Biochemist: The target is a TusA family sulfurtransferase from Acinetobacter: MIHPHHIVDARQQPCPMPILMLKRALKSLAKGQIILVQSTDPHSQQDLTHFCQVQGLTIHHSEVQHDEFYYYIES

The starting nanobody, numbered sequentially along its chain, is: EVQLVESGGGLVQTGGSLRLSCTASGSISRFSFMGWYRQVPGTQYELVAGINSYGTLMYEDSVKGRFTISRDNAKNTLYLQMNSLKPEDTGMYYCAGFDLRTVTESWGQGTQVTVSS

Structure prediction before any mutation:
Amino acid sequence: MIHPHHIVDARQQPCPMPILMLKRALKSLAKGQIILVQSTDPHSQQDLTHFCQVQGLTIHHSEVQHDEFYYYIES
Amino acid sequence: EVQLVESGGGLVQTGGSLRLSCTASGSISRFSFMGWYRQVPGTQYELVAGINSYGTLMYEDSVKGRFTISRDNAKNTLYLQMNSLKPEDTGMYYCAGFDLRTVTESWGQGTQVTVSS
Repeated sequence: MIHPHHIVDARQQPCPMPILMLKRALKSLAKGQIILVQSTDPHSQQDLTHFCQVQGLTIHHSEVQHDEFYYYIES
Repeated sequence: EVQLVESGGGLVQTGGSLRLSCTASGSISRFSFMGWYRQVPGTQYELVAGINSYGTLMYEDSVKGRFTISRDNAKNTLYLQMNSLKPEDTGMYYCAGFDLRTVTESWGQGTQVTVSS
């Protein structure tokens, strides 16, 4: 089980708010930390994947549980 | 680079109305999100109202029912209709756009809204 150093709770936030919230959280984090992003908007999978590709970030793990999406991203 | 220029701010009495406009130098259809932010004294910017490329509207709880965001893609303009204004709405209002494709943000220079008692 991956233990995140930080959590970005973007549930109930429409896209692209999960990406914007992650982008802002990254400004205060050291490299190599694990961030959990929580979302309920299904567009977040495609949008976060694109954001991470552009920014050179790794999504180590992602989960989908019914109506919630969880992304473990290394800064 | 798309430049954003706000207008429509000013001094208004409690209960009054203002309409803010944000005109872009290029197509606003490129933005996955556009919104109005205000700077609360002693804090960071807060999102007042936003609209994404799917047409989803977002409002801060304190402005729901009083403010209406809209956009006109043909005029490359974002609007904020502000009704039933309160002194607590006083602040500098900024128009912003986010282009997810390039991961870039565009910000205006702001327009002052002052609501007197």

Structural biologist: Every structure and outcome here comes from a computed prediction of the interface, not from measurement.

Biochemist: What does T56->I do in the nanobody's CDR2?

Structural biologist: The modelled interface is essentially unchanged in score, so the starting design stays the baseline. T56 rests against the target's P14, whereas isoleucine finds no lasting partner and the nanobody sits differently. The extra hydrophobicity brings no apparent benefit.

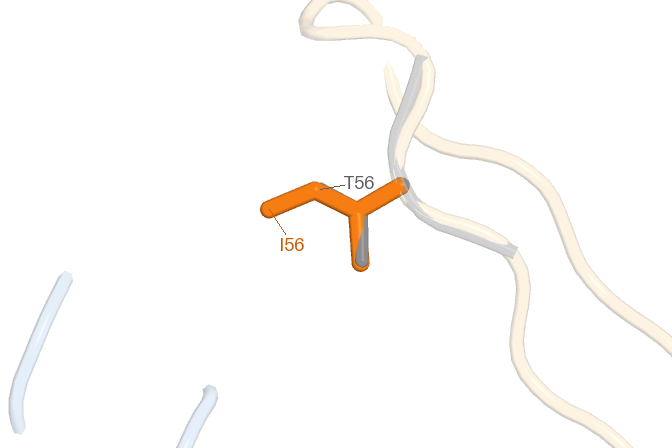
T56->I with the old binder overlaid on the new pose, the old side chain gray and the new orange; target residues, blue in the close-ups, are too distant to appear. Here and below, any dashes link polar atoms that lie close in one sampled model; only those that persist from model to model count as bonds in the text.

Biochemist: How about S32->M/T56->F/V103->F, one change in each CDR?

Structural biologist: That scores far below the baseline. Originally S32 grazes the target's P16, T56 meets P14, and V103 lies against K23, F51 and V54. With all three enlarged, the nanobody has no reliable placement. Crowding is plausible, but no single change can be blamed.

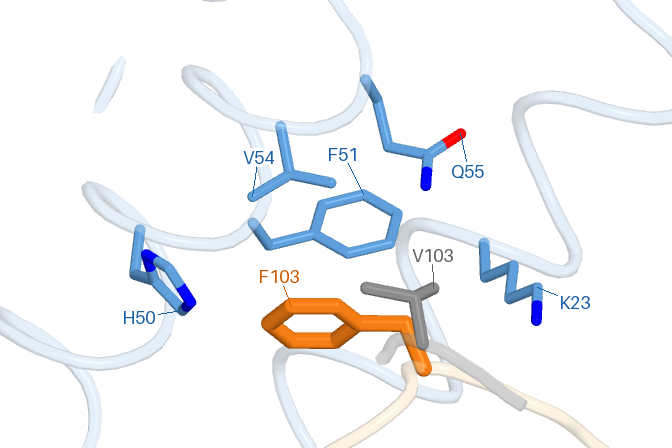
V103->F with target residues K23, H50, F51, V54 and Q55.

Biochemist: And S32->D/Y54->I/F98->S?

Structural biologist: The modelled interface deteriorates sharply, again with no trustworthy pose. Y54 had touched the target's H43, and F98 in CDR3 had covered P16, I19 and L20. Removing that ring while placing a charge near P16 probably suits a hydrophobic patch poorly, though the effects cannot be separated.

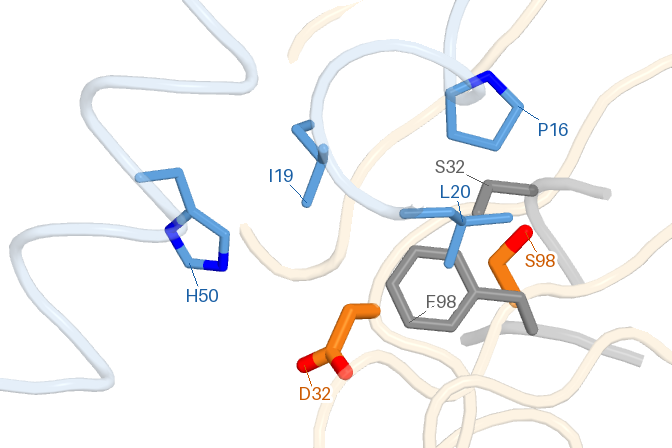
F98->S and S32->D with target residues P16, I19, L20 and H50.

Biochemist: What happens with S32->A alone, in CDR1?

Structural biologist: The modelled interface improves greatly, and this candidate becomes the baseline. Serine only brushed the target's P16, but alanine settles against it. A methyl group probably suits the nonpolar proline ring better than a hydroxyl does. Elsewhere, the nanobody's framework Y37 gains packing and a hydrogen bond with the target's R24, and Y54 reaches the target's C15.

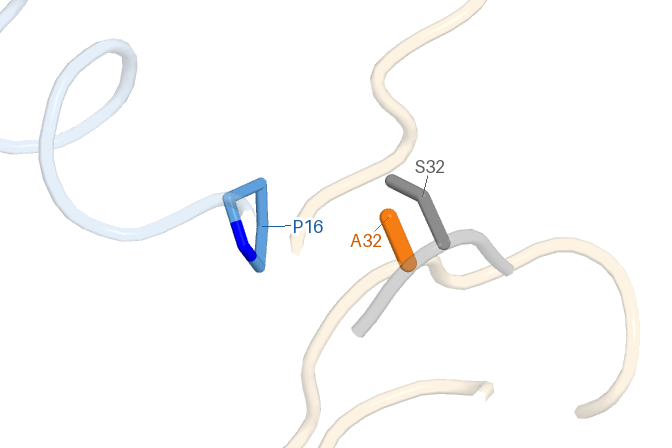
S32->A with the target's P16.

Biochemist: What about V103->W in CDR3?

Structural biologist: It falls far below the new baseline. Valine lay against the target's helical residues K23, F51 and V54, while with tryptophan no convincing complex emerges. The large indole may lack room among its present neighbours.

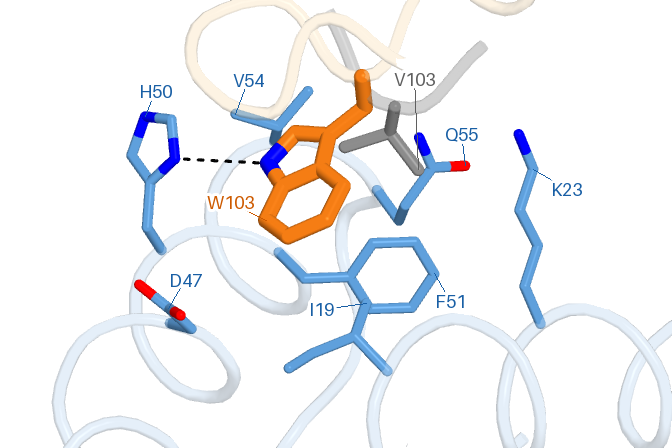
V103->W with target residues including I19, K23, H50, F51 and V54.

Biochemist: Suppose CDR1 takes A32->M/F33->M.

Structural biologist: The modelled interface deteriorates. M32 touches the target's C15 as well as P16, and M33 keeps the phenylalanine's partners, P16, M17 and L20. The nanobody's Y54 loses C15. So little is lost that the contacts hardly explain the result, although two flexible chains may be costlier to hold in place.

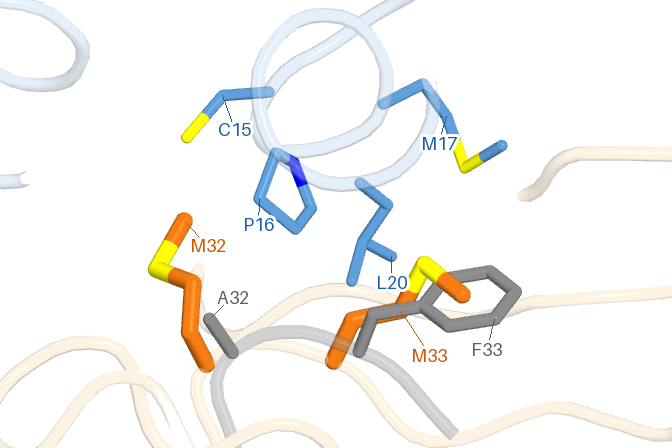
A32->M and F33->M with target residues C15, P16, M17 and L20.

Biochemist: How does F33->L/V103->W fare?

Structural biologist: It scores below the baseline, though less severely than tryptophan alone. L33 keeps the target's P16 but gives up M17 and L20. W103 now lies against P16, I19, D47 and F51, hydrogen bonds to H50 and makes a backbone hydrogen bond with K23. Meanwhile the nanobody's Y37 loses R24 and its Y54 loses C15. Shrinking residue 33 seems to help accommodate the indole, but not enough.

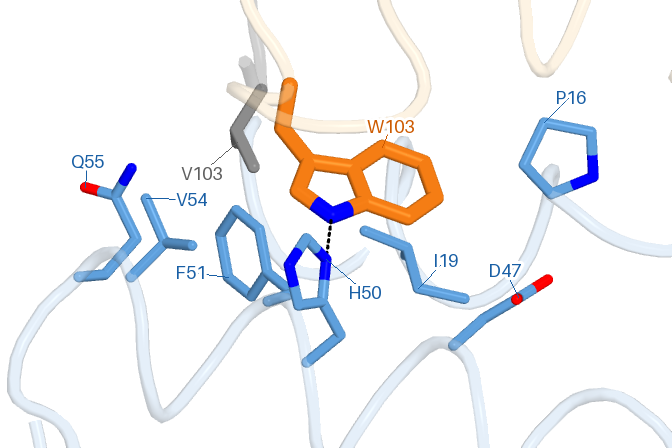
V103->W with target residues including P16, I19, D47, H50 and F51.

Biochemist: And V103->W/T104->K?

Structural biologist: Here the modelled interface deteriorates badly. W103 reaches the target's P16, I19, L20 and F51 and hydrogen bonds to H50, while residue 104 has no steady partner as either threonine or lysine. The nanobody's A32 comes off P16 and its Y37 off R24, so the indole may be settling at the expense of other contacts.

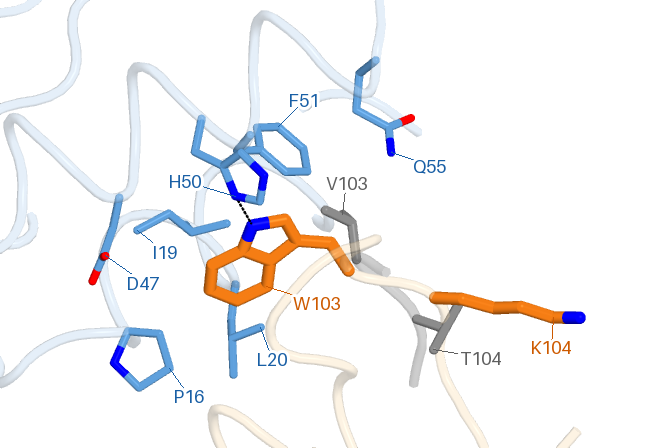
V103->W and T104->K with target residues including P16, I19, L20, H50 and F51.

Biochemist: What comes of F33->L/F98->L/V103->W?

Structural biologist: This candidate scores above the baseline and replaces it. L33 touches only the target's P16, and L98 keeps P16 and L20 while releasing I19. W103 takes up I19, along with D47 and F51, and hydrogen bonds to H50. The gain comes despite the nanobody losing the Y37 hydrogen bond to R24, the Y54 contact with C15 and the L100 contact with I19.

Only F98->L separates this from F33->L/V103->W, so it makes the difference in this setting. I infer that the smaller side chain leaves room for tryptophan to lie between the target's helices.

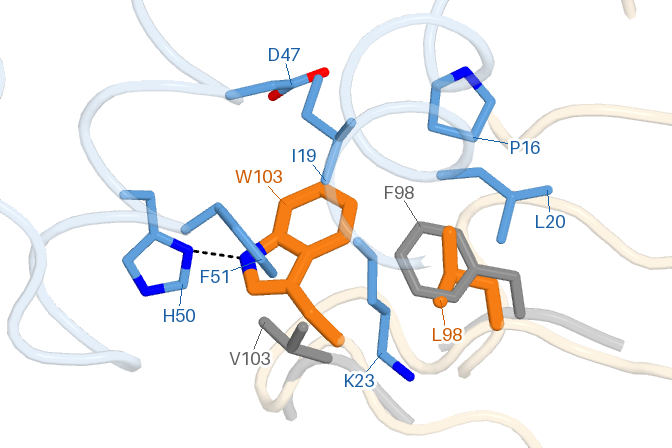
V103->W and F98->L with target residues including P16, I19, L20, D47, H50 and F51.

Biochemist: From there, what does L98->Y do?

Structural biologist: The modelled interface deteriorates markedly. Leucine touched the target's P16 and L20, whereas tyrosine keeps only L20. The nanobody's W103 picks up P16 and a backbone hydrogen bond with K23, but its E105 loses a salt bridge to R24. An aromatic ring at 98 again seems a poor neighbour for the tryptophan.

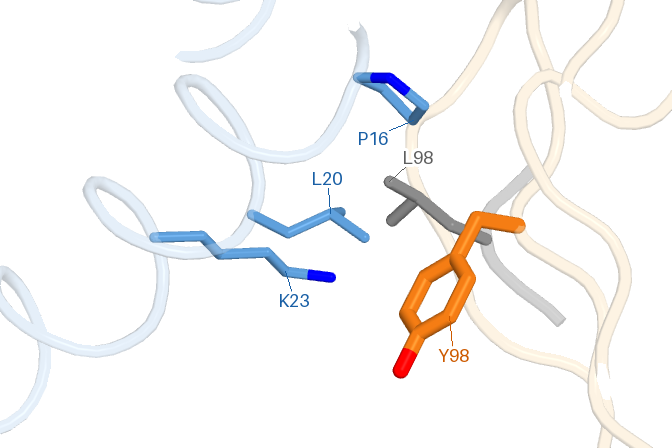
L98->Y with target residues P16, L20 and K23.

Biochemist: How about A32->T/E105->M?

Structural biologist: That lands far below the baseline. Threonine still touches the target's P16, but methionine trades the glutamate's salt bridges with K23 and R24 for a contact with L20. Losing the charge pairing is the likelier cause, though the larger, more polar residue at 32 may contribute.

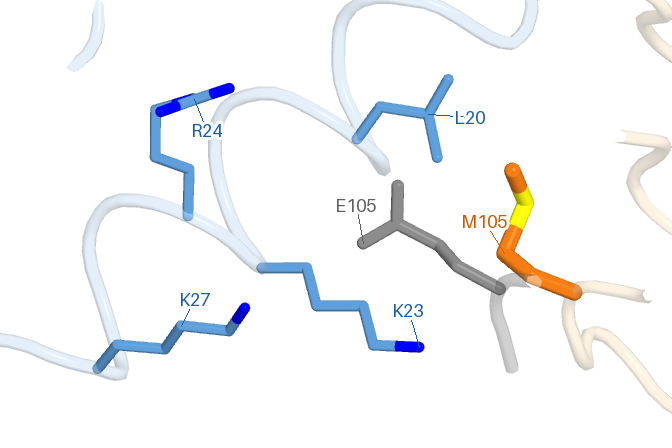
E105->M with target residues L20, K23, R24 and K27.

Biochemist: What happens with Y54->R/T104->K?

Structural biologist: The modelled interface improves, and both changes join the baseline. R54 keeps the tyrosine's contact with the target's H43 and adds a salt bridge to D41, an acidic loop residue. T104 had skimmed the target's K23, and K104 has no steady contact. The nanobody's L98 and E105 now lean on K23, and W103 makes a backbone hydrogen bond with it. The new charge pair is an appealing explanation, but the two changes are not separated.

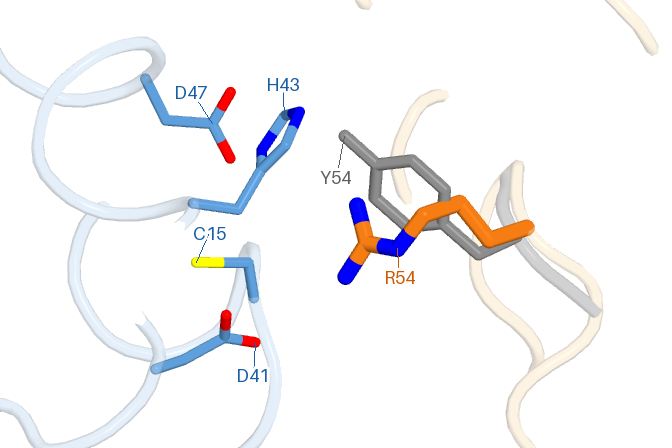
Y54->R with target residues C15, D41, H43 and D47.

Biochemist: Does L98->I make a difference?

Structural biologist: It scores below the baseline. Leucine now spans the target's P16 and K23, but isoleucine touches L20 instead, and the nanobody's E105 stops packing against K23. The two isomers are the same size, so the position of the branch probably matters.

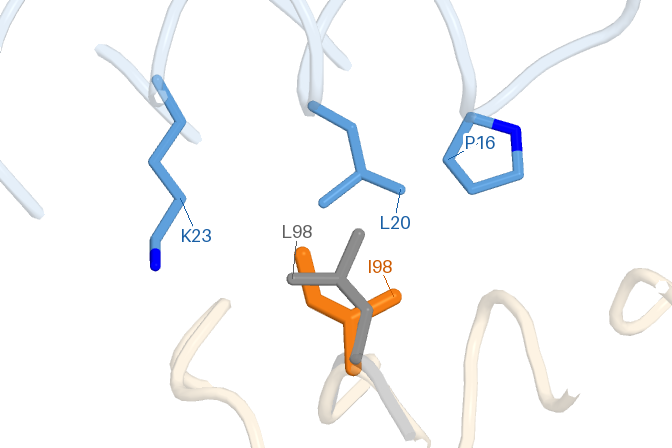
L98->I with target residues P16, L20 and K23.

Biochemist: And L33->F, restoring the original residue?

Structural biologist: The modelled interface deteriorates. Phenylalanine adds the target's M17 and L20 to leucine's lone partner, P16, yet the nanobody's A32 loses its own contact with P16. With W103 present, the bigger ring may keep its neighbour from seating. Touching more residues need not mean a better fit.

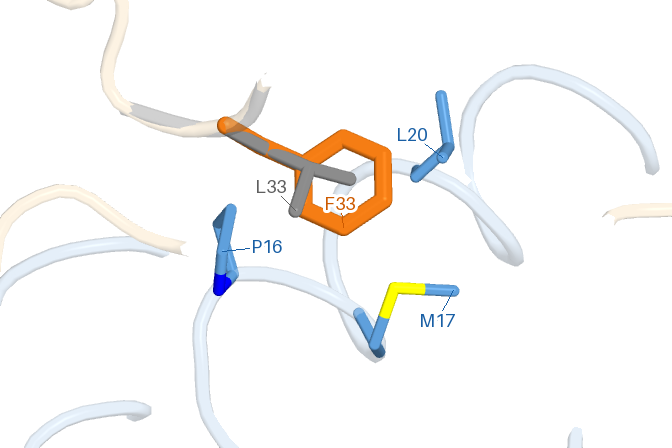
L33->F with target residues P16, M17 and L20.

Biochemist: What about L33->G/W103->F?

Structural biologist: The candidate scores far below the baseline. Glycine scarcely reaches the target's P16. F103 lies against I19, H50, F51 and V54 and keeps the backbone hydrogen bond with K23, but loses P16 and D47. It also lacks the indole NH and no longer hydrogen bonds to H50. New contacts from the nanobody's L98 and E105 to L20 do not compensate, and either change could be responsible.

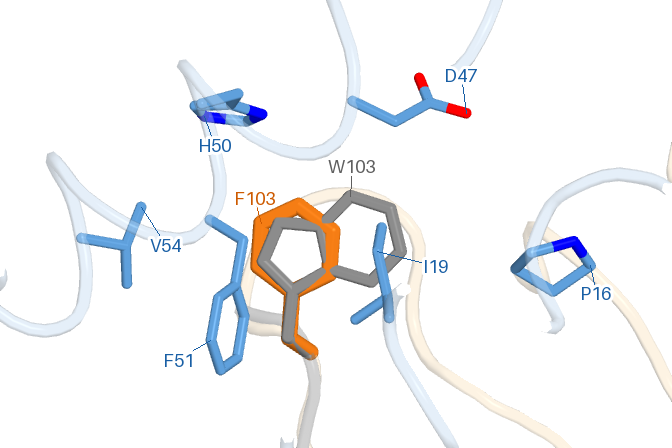
W103->F with target residues P16, I19, D47, H50, F51 and V54.

Biochemist: How does E105->T fare?

Structural biologist: With that, the modelled interface deteriorates. Glutamate formed salt bridges with the target's K23 and R24, while the short, neutral threonine only grazes K23. The nanobody's L98 also shifts from K23 to L20. This single change supports the idea that the basic pair favors an acidic partner.

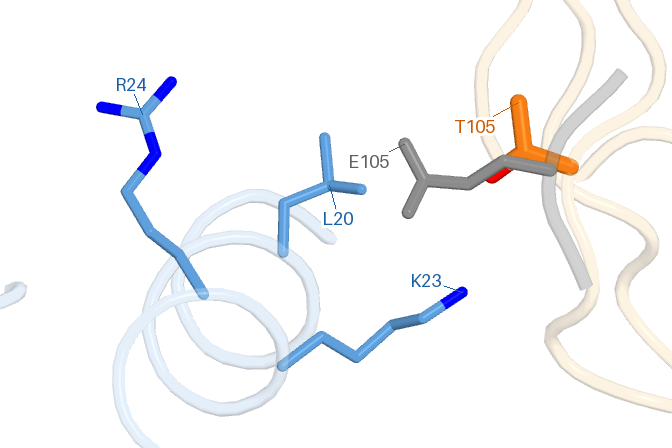
E105->T with target residues L20, K23 and R24.

Biochemist: And R54->Y/W103->I?

Structural biologist: That drops far below the baseline. Tyrosine keeps the target's H43 but forfeits the D41 salt bridge. I103 touches K23, F51 and V54, as the original valine did, leaving P16, I19, D47 and H50. The nanobody's R101 gains a backbone hydrogen bond with H50, but L98 and E105 lose their packing against K23. Two regions change at once, so the blame cannot be divided.

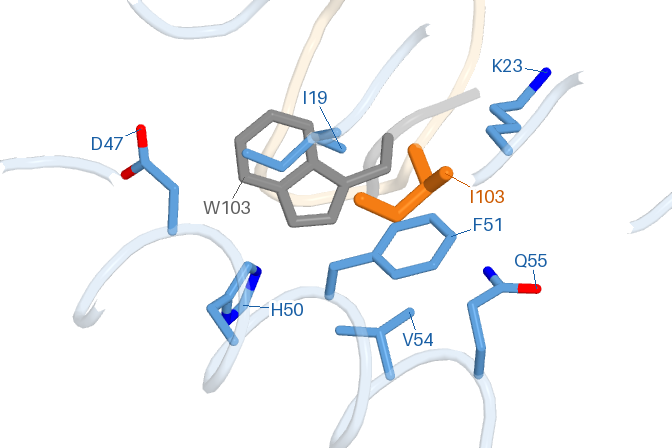
W103->I with target residues including I19, K23, D47, H50, F51 and V54.

Biochemist: What does L33->V/W103->F give?

Structural biologist: The modelled interface deteriorates steeply. Valine still meets the target's P16. F103 again lies against I19, H50, F51 and V54, without tryptophan's reach to P16 and D47 or either of its hydrogen bonds. The nanobody's Y37 regains R24 and L98 touches L20, while framework L47 loses M17. Since both F103 pairings fare poorly, I suspect the missing indole, although both also shrink residue 33.

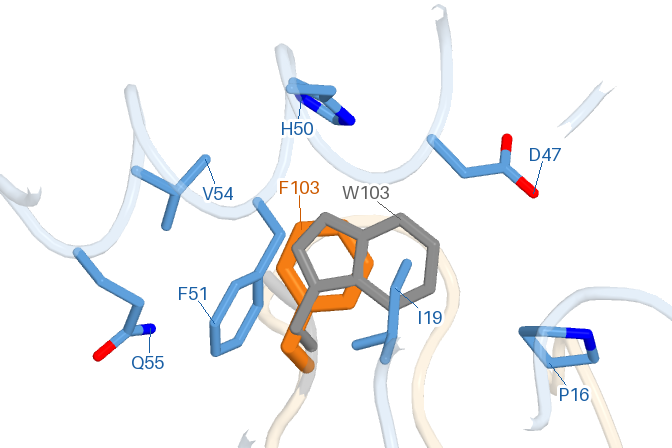
W103->F with target residues including P16, I19, D47, H50, F51 and V54.

Biochemist: How does L98->Y behave with R54 and K104 in place?

Structural biologist: It again scores far below the baseline. Tyrosine exchanges the target's P16 and K23 for L20. The nanobody's L33 and W103 also pick up L20, and E105 no longer rests against K23. In both backgrounds, the ring appears to disturb the arrangement around it.

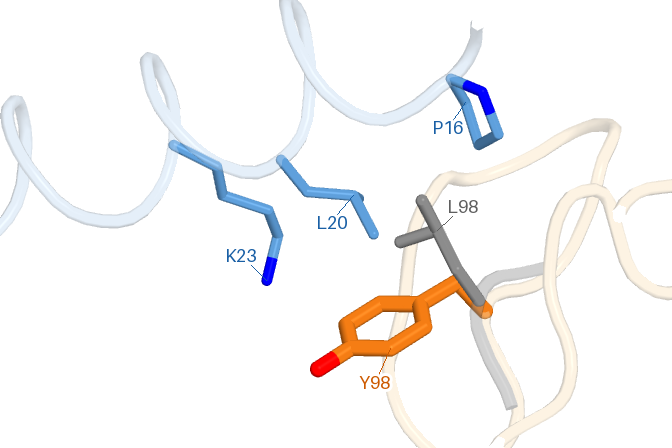
L98->Y with target residues P16, L20 and K23.

Biochemist: Which design is best overall?

Structural biologist: The one carrying S32->A/F33->L/Y54->R/F98->L/V103->W/T104->K. It scores far above the start, and its interface is predicted with confidence: EVQLVESGGGLVQTGGSLRLSCTASGSISRFALMGWYRQVPGTQYELVAGINSRGTLMYEDSVKGRFTISRDNAKNTLYLQMNSLKPEDTGMYYCAGLDLRTWKESWGQGTQVTVSS

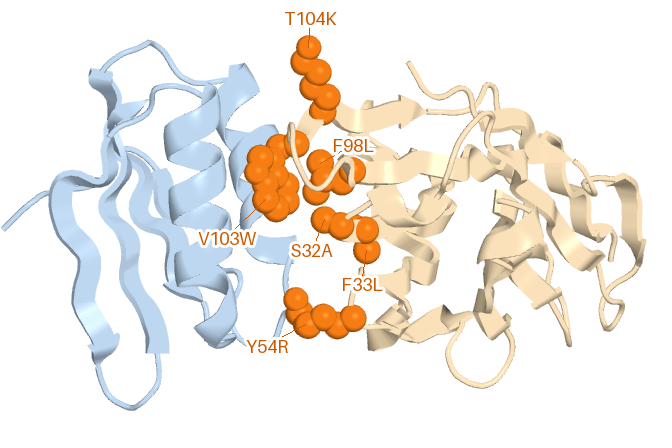
The whole final complex, with the target pale blue, the nanobody pale orange and the side chains that differ from the start as orange spheres.

Biochemist: So what does this target want from a binder?

Structural biologist: The predictions favor closely fitted nonpolar side chains around the target's P16: alanine at nanobody position 32 and leucines at 33 and 98. They favor tryptophan at 103, reaching the target's I19, D47 and F51 and hydrogen bonding to H50, but only alongside those leucines, which appear to make room for it.

Around that core, they favor glutamate at 105 facing the target's K23 and R24 and, less certainly, arginine at 54 facing D41. K104 has no demonstrated role. In support, the nanobody's N52 hydrogen bonds to the backbone of C15, T56 and M58 cover P14, L47 and M58 meet M17, and Y37 meets L20.

They disfavor aromatic rings at 33 or 98 alongside W103, isoleucine at 98 and a neutral residue at 105. Larger residues at 32 and smaller replacements for W103 also look unpromising, though those appear only in combinations.